# Shaping an antibody interface against Imm1

The target, immunity protein Imm1 from Eubacteriales, possibly one domain of it: MLVCANNGNFPANDKDELKTALNAACGEIWLGEGTDSYPCMAILCCEDGASINYFESEGGTAYVSIGDKTRHGTIDVNIDGEVYQLSRGQIVPEEKILEIAEAFMNEMKLPECVEWEKI

The starting antibody Fv, numbered sequentially along each chain: VH: EVQLVQSGAEVKKPGESLKISCKGSGYSFTLYSIGWVRQMPGKGLEWMGVILPYYDNKRYSPSFQGQVTISADKSISTAYLQWSSLKASDTAMYYCARSLWKGDSFMGPAGLAVWGKGTTVTVSS VL: QSVLTQPPSASGTPGQRVTISCSGSSSNTGGYTFYWYQQLPGTAPKLFIYRDDERPSGVPDRFSGSKSGTSASLAISGLRSEDEADYYCAAREPNRRKGVFGTGTKVTVL

The predicted pose of the binder on its target:
Amino acid sequence: MLVCANNGNFPANDKDELKTALNAACGEIWLGEGTDSYPCMAILCCEDGASINYFESEGGTAYVSIGDKTRHGTIDVNIDGEVYQLSRGQIVPEEKILEIAEAFMNEMKLPECVEWEKI
Amino acid sequence: EVQLVQSGAEVKKPGESLKISCKGSGYSFTLYSIGWVRQMPGKGLEWMGVILPYYDNKRYSPSFQGQVTISADKSISTAYLQWSSLKASDTAMYYCARSLWKGDSFMGPAGLAVWGKGTTVTVSS
Amino acid sequence: QSVLTQPPSASGTPGQRVTISCSGSSSNTGGYTFYWYQQLPGTAPKLFIYRDDERPSGVPDRFSGSKSGTSASLAISGLRSEDEADYYCAAREPNRRKGVFGTGTKVTVL
């Protein structure tokens, strides 16, 4: 597993390494077997959690995380001067991020510990 | 046939607002990102930002953050680029382009497969 | 922001081979995935090469792409007058968000 971020790439082969890599990673975070591999997962952190996207294959099925469906509107996330406007309903709690990332690392498929919306 | 049809040429004065459109047809409009690209007269291509119409998810280039608004109306399969107050320096050709693959809300300049013909915007006194 | 540098111009006579370079650097480790666009005078850009060396349907096989690390090349074999255009590279970085268009190359057929 490789944790790719704006400030570098961080290998992770178990839960402790994954936690260390996610803590070291800054900006837009991508998880995969390599830097241009599938499946892959994108993590966009904000003040109250993260929006998570899963890509099964190039040109294949994509998914976005479902957080609190009762939340409406958008949240702005600034990454290296680029502003992302993300739907608040996609944001999963901070405590779920490691659980989702670990499930992906261990099984290399769509994690079942969170709800997803298929795109 | 996948097509992007852009609105017609615009001649405006500084300080005026403008909203130009990009209507997609021949594919599932909401599932593919639409990016906007500026080309100033005699200059190269500049990526402005992207929208995935399925969600209200957008990304803007730092050079265009706060300068334009990107939006979409899913009911009529149309993306928009909008200025609240035009400047003479906004005089350019504006292209919309669809991503190569569905579900890519992170699209940048790479992977723009289907292009509109462009909308010429002229801003002069 | 990343910069993809191309020569401002390239030229050849009909039937010759012209090669256009695209040079980048990355603050992240890993390679680029390169894309090439042709823009004929007065028209929208058209995707000519994707994923370093693949051609969309309808693009002649005399157009070819290659990659070495953070650099790429577009080669035009059997140059024809209709190939006179601007050519832009673009790259998808490992994080898939950091990319720009290349600076552009005007190809002239003499």
């Amino acid at each position: 597993m490789l944790v790719c971020a704006n400030n570098g790439n961080f290998p992770a082969n178990d839960k402790d390494e994954l936690k260390t890599a996610l803590n070291a990673a800054c900006g837009e975070i991508w998880l995969g077997e390599g830097t241009d591999s599938y499946p892959c997962m994108a993590i966009l952190c904000c003040e109250d959690g993260a929006s998570i996207n899963y890509f099964e294959s190039e040109g294949g099925t994509a998914y976005v995380s479902i957080g609190d469906k009762t939340r409406h509107g958008t949240i702005d996330v600034n990454i290296d001067g680029e502003v992302y406007q993300l739907s608040r309903g996609q944001i999963v709690p901070e405590e779920k991020i490691l659980e989702i990332a670990e499930a992906f690392m261990n099984e290399m498929k769509l994690p079942e510990c969170v709800e997803w919306e298929k795109i | 046939e996948v097509q992007l049809v852009q609105s017609g040429a615009e001649v405006k004065k500084p300080g005026e607002s403008l909203k130009i459109s990009c209507k997609g047809s021949g594919y599932s409009f909401t599932l593919y990102s639409i990016g906007w690209v500026r080309q100033m007269p005699g200059k190269g291509l500049e990526w402005m930002g992207v929208i995935l119409p399925y969600y209200d998810n957008k990304r803007y280039s730092p050079s265009f953050q706060g300068q334009v608004t990107i939006s979409a109306d899913k009911s009529i399969s149309t993306a928009y680029l909008q200025w609240s107050s035009l400047k003479a320096s906004d005089t350019a050709m504006y292209y919309c382009a669809r991503s190569l693959w569905k579900g890519d809300s992170f699209m940048g300049p790479a992977g723009l497969a289907v292009w509109g013909k462009g909308t010429t915007v002229t801003v002069s006194s | 922001q990343s910069v993809l540098t191309q020569p401002p111009s390239a030229s050849g006579t009909p039937g010759q081979r012209v090669t256009i370079s695209c040079s980048g650097s990355s603050s992240n480790t890993g390679g680029y995935t390169f894309y090439w666009y042709q823009q004929l005078p007065g028209t929208a850009p058209k995707l000519f090469i994707y994923r370093d060396d693949e051609r969309p349907s309808g693009v002649p096989d005399r157009f070819s792409g290659s990659k070495s690390g953070t650099s790429a090349s577009l080669a035009i074999s059997g140059l024809r007058s209709e190939d006179e255009a601007d050519y832009y590279c673009a790259a998808r970085e490992p994080n898939r968000r950091k990319g720009v268009f290349g600076t552009g190359t005007k190809v002239t057929v003499l």

The site lies mostly on strands and loops. On the target, W30, L44, F55 and Y84 offer nonpolar surface, while E28, E58, E82 and E117 supply negative charge. All structures here are computed, and so is every verdict on binding; nothing is measured.

## CDR-H2

Q: What follows from heavy-chain Y to F at position 55 and N to F at position 57?

A: The pair is predicted to strengthen binding and becomes the current lead. Position 55 gives up a hydrogen bond to target E117, keeps packing against V64 and E117, and reaches I119. Position 57 trades hydrogen bonds with target S87 and Q90 for packing against L44, Y84 and L86. Covering nonpolar surface plausibly repays the lost bonds, though neither mutation is tested alone.

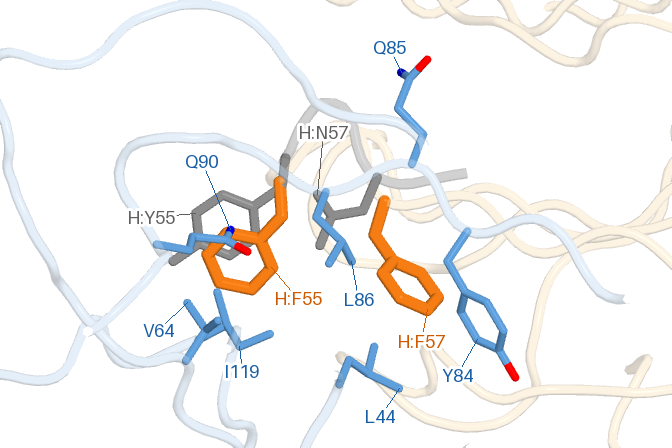
Heavy-chain Y to F at 55 and N to F at 57 near target L44, V64, Y84 and L86, with old side chains gray, new ones orange and target residues blue. The close-ups each come from a single predicted structure, whose polar contacts are dashed; the description keeps to bonds found in a majority of the models.

## CDR-H1 and CDR-L3

Q: What about heavy-chain L to M at position 31 with light-chain R to F at position 97?

A: Predicted affinity falls sharply, and the model cannot place the antibody reliably. Heavy-chain L31 had rested against target I119, while light-chain R97 hydrogen-bonded to target N6 and lay against E28 and W30. Phenylalanine cannot donate that bond, but either mutation could be responsible.

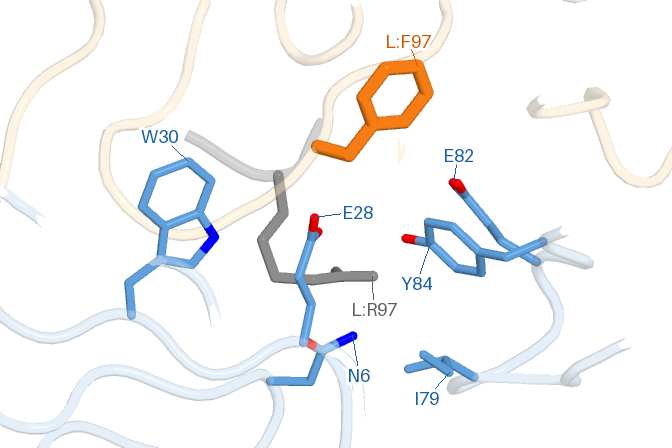
Light-chain R to F at 97 near target N6, E28 and W30.

Q: How does light-chain P to A at position 94 fare alongside K to G at position 98?

A: It comes out far behind in the prediction, without a dependable pose. The proline only grazed target T35 and D36, and the lysine D80 and E82, so contacts explain little. Both mutations may loosen the loop.

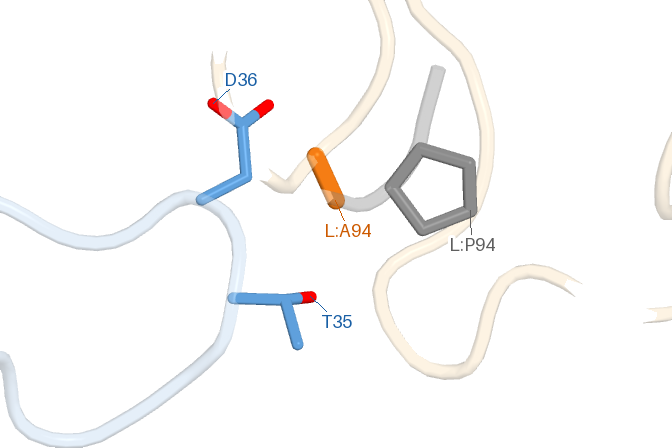
Light-chain P to A at 94, laid onto the earlier pose, beside target T35 and D36.

Q: And light-chain K to Y at position 98 alone?

A: This is predicted to weaken binding greatly, again leaving the pose uncertain. Both candidates that replace this lysine remove a positive charge near target D80 and E82, so attraction may matter despite scant contact.

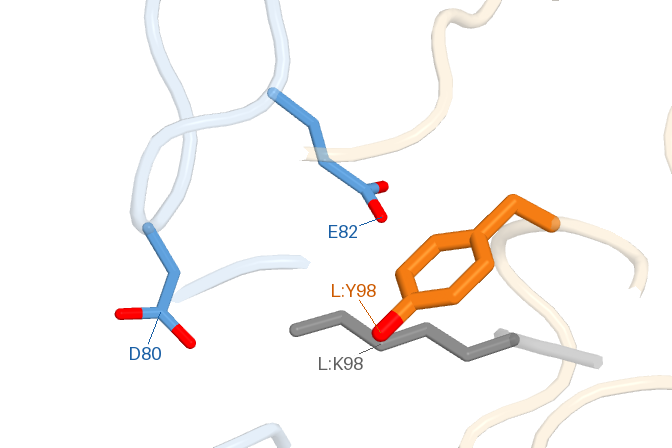
Light-chain K to Y at 98, laid onto the earlier pose, beside target D80 and E82.

## CDR-H3 and CDR-H2

Q: What does heavy-chain K to R at position 102 do?

A: Predicted affinity rises, and this becomes the current lead. Lysine packed against target I119; arginine hydrogen-bonds to its backbone, perhaps helped by its broader array of donors. Elsewhere some contacts drop away, while heavy-chain Q65 gains a bond to the target V83 backbone and heavy-chain D104 meets target F55.

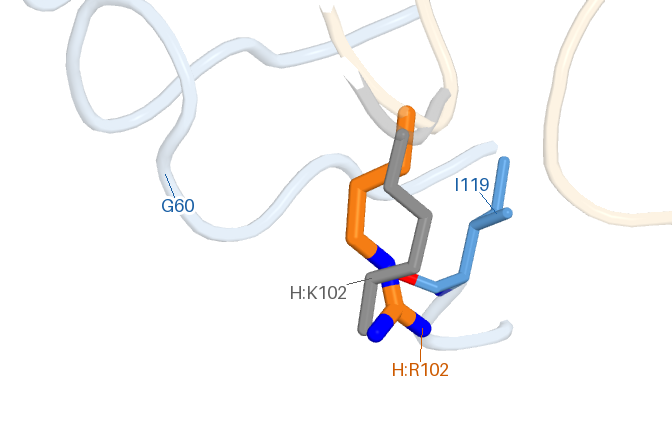
Heavy-chain K to R at 102 near target G60 and I119.

Q: Now take heavy-chain Y to V at position 54 and G to Y at position 103. What happens?

A: The candidate lands far behind in the prediction, with no trustworthy pose. Valine cannot reproduce the tyrosine's hydrogen bond to target E117. The glycine had brushed target F55, A62 and I119, where a ring might not fit.

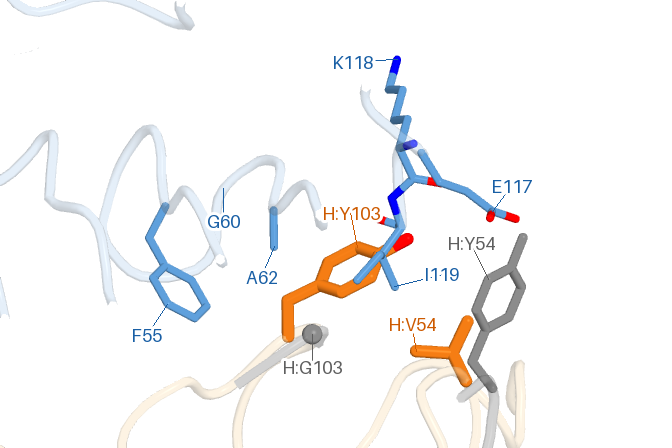
Heavy-chain Y to V at 54 and G to Y at 103, laid onto the earlier pose, near target F55, A62 and E117.

## The loops around target W30

Q: Where does heavy-chain D to L at position 56, with light-chain N to Q at position 95, leave us?

A: Predicted affinity drops steeply. The aspartate's hydrogen bonds to target Q85 give way to a glancing leucine contact. The glutamine keeps the backbone bond to target W30 and exchanges packing on C4 for W30, T35 and C40, also bonding to G34. Light-chain R92 loses a salt bridge to target D36. The new contacts apparently cannot offset these losses.

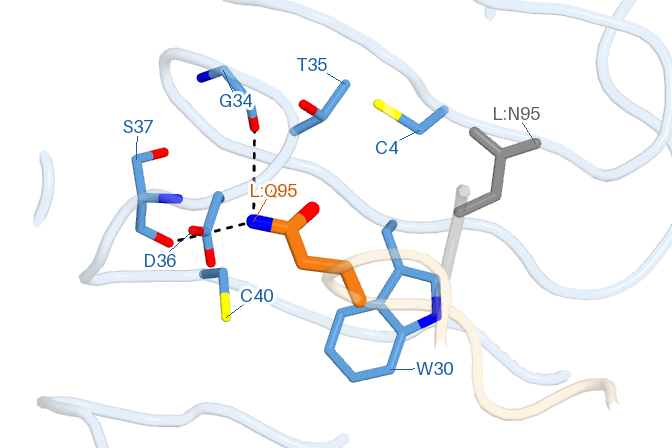
Light-chain N to Q at 95, with the old binder laid onto the new pose, near target C4, W30, T35 and C40.

Q: What is the effect of light-chain R to F at position 97 by itself?

A: It is predicted to weaken binding markedly. Arginine packed against target N6 and bonded to its backbone; phenylalanine lies against W30 instead. Heavy-chain bonds to target Q85 and V83 also disappear. Both candidates carrying this mutation suggest a need for a hydrogen-bond donor or positive charge here.

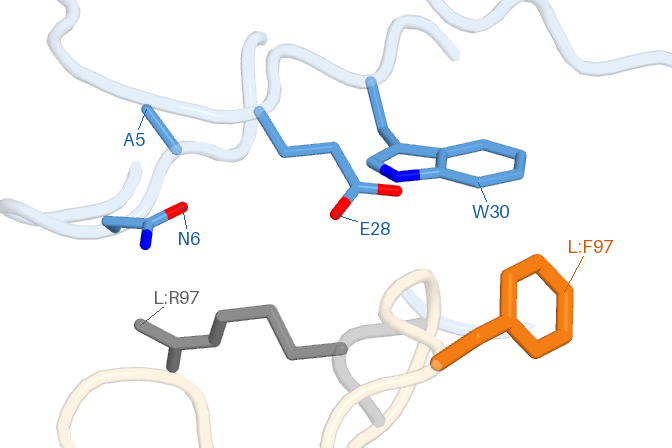
Light-chain R to F at 97 near target N6, E28 and W30.

Q: How about heavy-chain F to H at position 106?

A: The prediction puts it far behind. Phenylalanine nestled among target E28, W30, L44, N53 and F55. Histidine retains W30, L44 and F55 and hydrogen-bonds to E28, but burying a more polar ring in this largely nonpolar patch probably costs more than the bond returns.

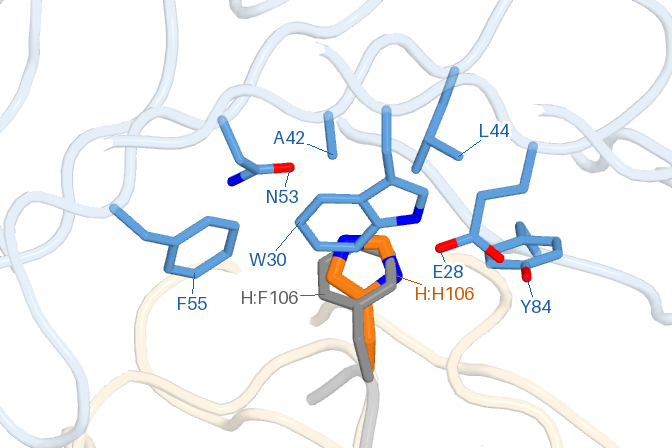
Heavy-chain F to H at 106 among target E28, W30, L44 and F55.

## Near target Q85 and E58

Q: What comes of heavy-chain K to I at position 58 plus D to E at position 104?

A: The pair comes out far ahead in the prediction and becomes the current lead. Isoleucine keeps the lysine's packing and backbone bond with target Q85, while glutamate touches target F55 less than aspartate did. These contacts hardly explain the gain. Isoleucine's preference for strand geometry might help, as might new links from heavy-chain Q65 to target G81 and light-chain R97 to target E82. Neither mutation can be credited alone.

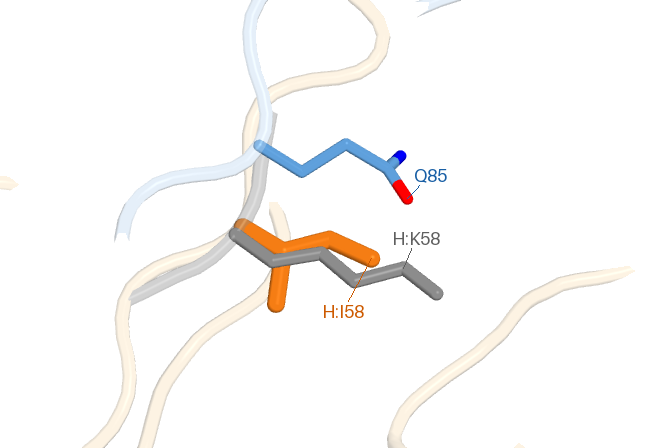
Heavy-chain K to I at 58 beside target Q85.

Q: Suppose we make heavy-chain W to G at position 101 and R to K at position 102?

A: Predicted affinity plunges, and no reliable pose emerges. Tryptophan covered target E58 and G59, whereas arginine by now only skimmed G60 and I119. Earlier leads carried lysine here, so suspicion falls on the missing ring, without proof.

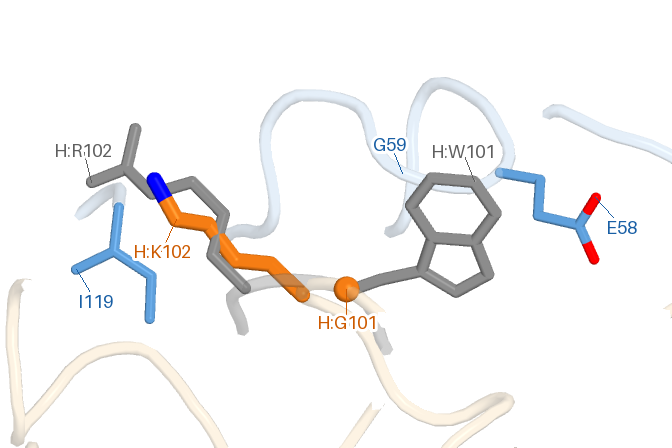
Heavy-chain W to G at 101 and R to K at 102, laid onto the earlier pose, near target E58, G59 and I119.

## CDR-L1 and CDR-L3

Q: How do light-chain G to L at position 30 and N to D at position 95 perform?

A: They are predicted to weaken binding severely. The glycine had grazed target T35, and the asparagine engaged C4 and W30. The pose shifts, neither replacement holds a consistent contact, and heavy-chain bonds to target G81, V83 and Q85 vanish. Added bulk, or negative charge facing an acidic target, could be the cause.

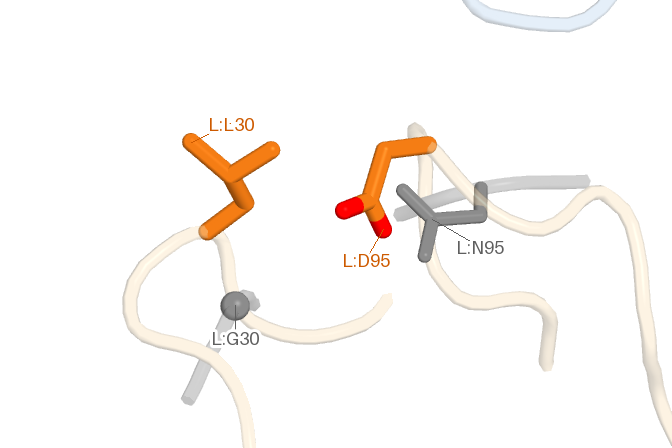
Light-chain G to L at 30 and N to D at 95, with the old binder laid onto the new pose and no target residue close enough to draw.

## CDR-H3 and its neighbours

Q: What does heavy-chain E to R at position 104 bring?

A: It trails far behind in the prediction. Glutamate scarcely met target F55; arginine forms a salt bridge and backbone bond with target E28 and packs against Y84. These belong to a different pose, so they do not simply add to the existing interface.

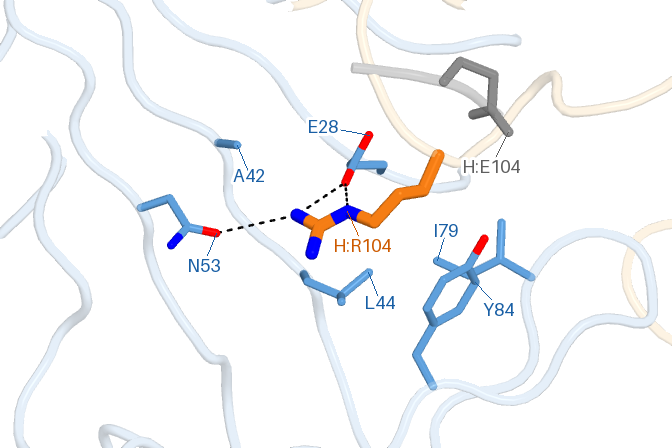
Heavy-chain E to R at 104, with the old binder laid onto the new pose, near target E28 and Y84.

Q: And heavy-chain E to I at position 104?

A: Predicted affinity falls a long way. The pose again changes, with isoleucine leaving target F55 to pack against I79 and Y84 and bond through its backbone to E28. Since aspartate and glutamate both support the original pose, an acid here may help organize the loop.

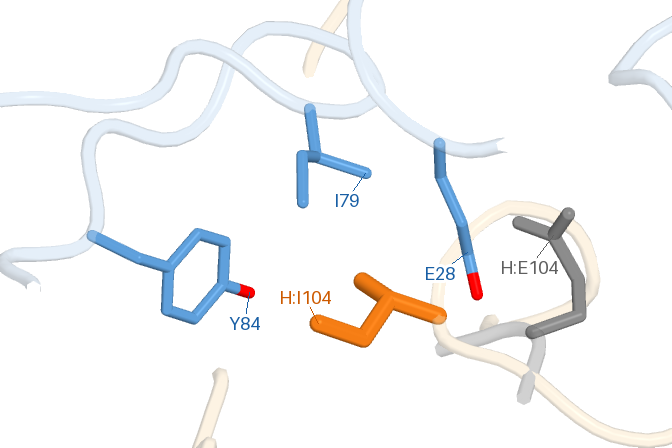
Heavy-chain E to I at 104, with the old binder laid onto the new pose, near target E28, I79 and Y84.

Q: What about heavy-chain F to G at position 57 with W to L at position 101?

A: The candidate comes out far behind in the prediction, its placement uncertain. One ring had covered target L44, Y84 and L86, the other E58 and G59. The smaller replacements probably leave gaps, though their effects cannot be separated.

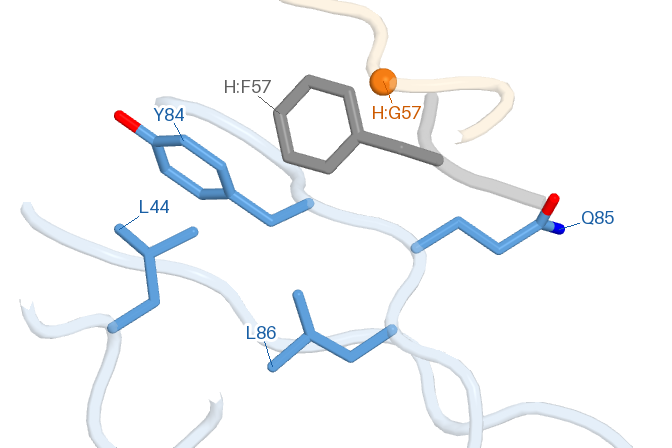
Heavy-chain F to G at 57 near target L44, Y84 and L86.

## The whole interface

The best design carries heavy-chain F55, F57, I58, R102 and E104 with an unchanged light chain. It has a confidently modelled interface and comes out far ahead of the start in the prediction: VH: EVQLVQSGAEVKKPGESLKISCKGSGYSFTLYSIGWVRQMPGKGLEWMGVILPYFDFIRYSPSFQGQVTISADKSISTAYLQWSSLKASDTAMYYCARSLWRGESFMGPAGLAVWGKGTTVTVSS VL: QSVLTQPPSASGTPGQRVTISCSGSSSNTGGYTFYWYQQLPGTAPKLFIYRDDERPSGVPDRFSGSKSGTSASLAISGLRSEDEADYYCAAREPNRRKGVFGTGTKVTVL

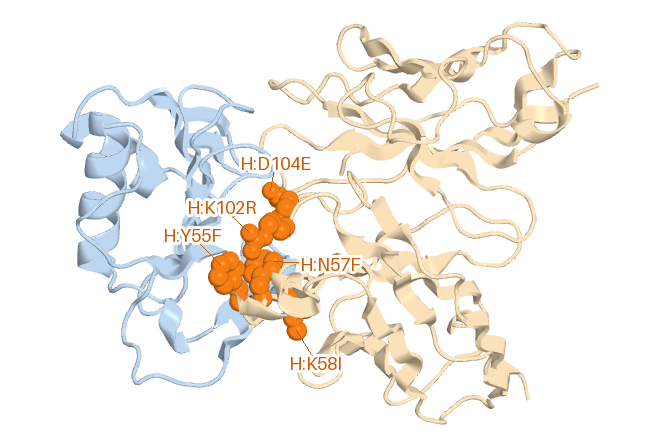
The final complex, with the target pale blue, the binder pale orange and side chains that differ from the start as orange spheres.

The predictions favor nonpolar rings on the heavy chain: F106 against target W30, L44 and F55, and, judged as a pair, F55 and F57 against target V64, L44, Y84 and L86. They also favor arginine at heavy-chain 102, and isoleucine at 58, bonded to the target Q85 backbone, together with glutamate at 104. Heavy-chain Y54, D56 and W101 and light-chain N95 look worth keeping, though each changes only in paired mutations.

On the light chain, the predictions favor R97 and K98 near the target's acidic residues. They disfavor aromatic replacements there, histidine at heavy-chain 106, and arginine or isoleucine at heavy-chain 104, where new contacts come at the price of the established pose.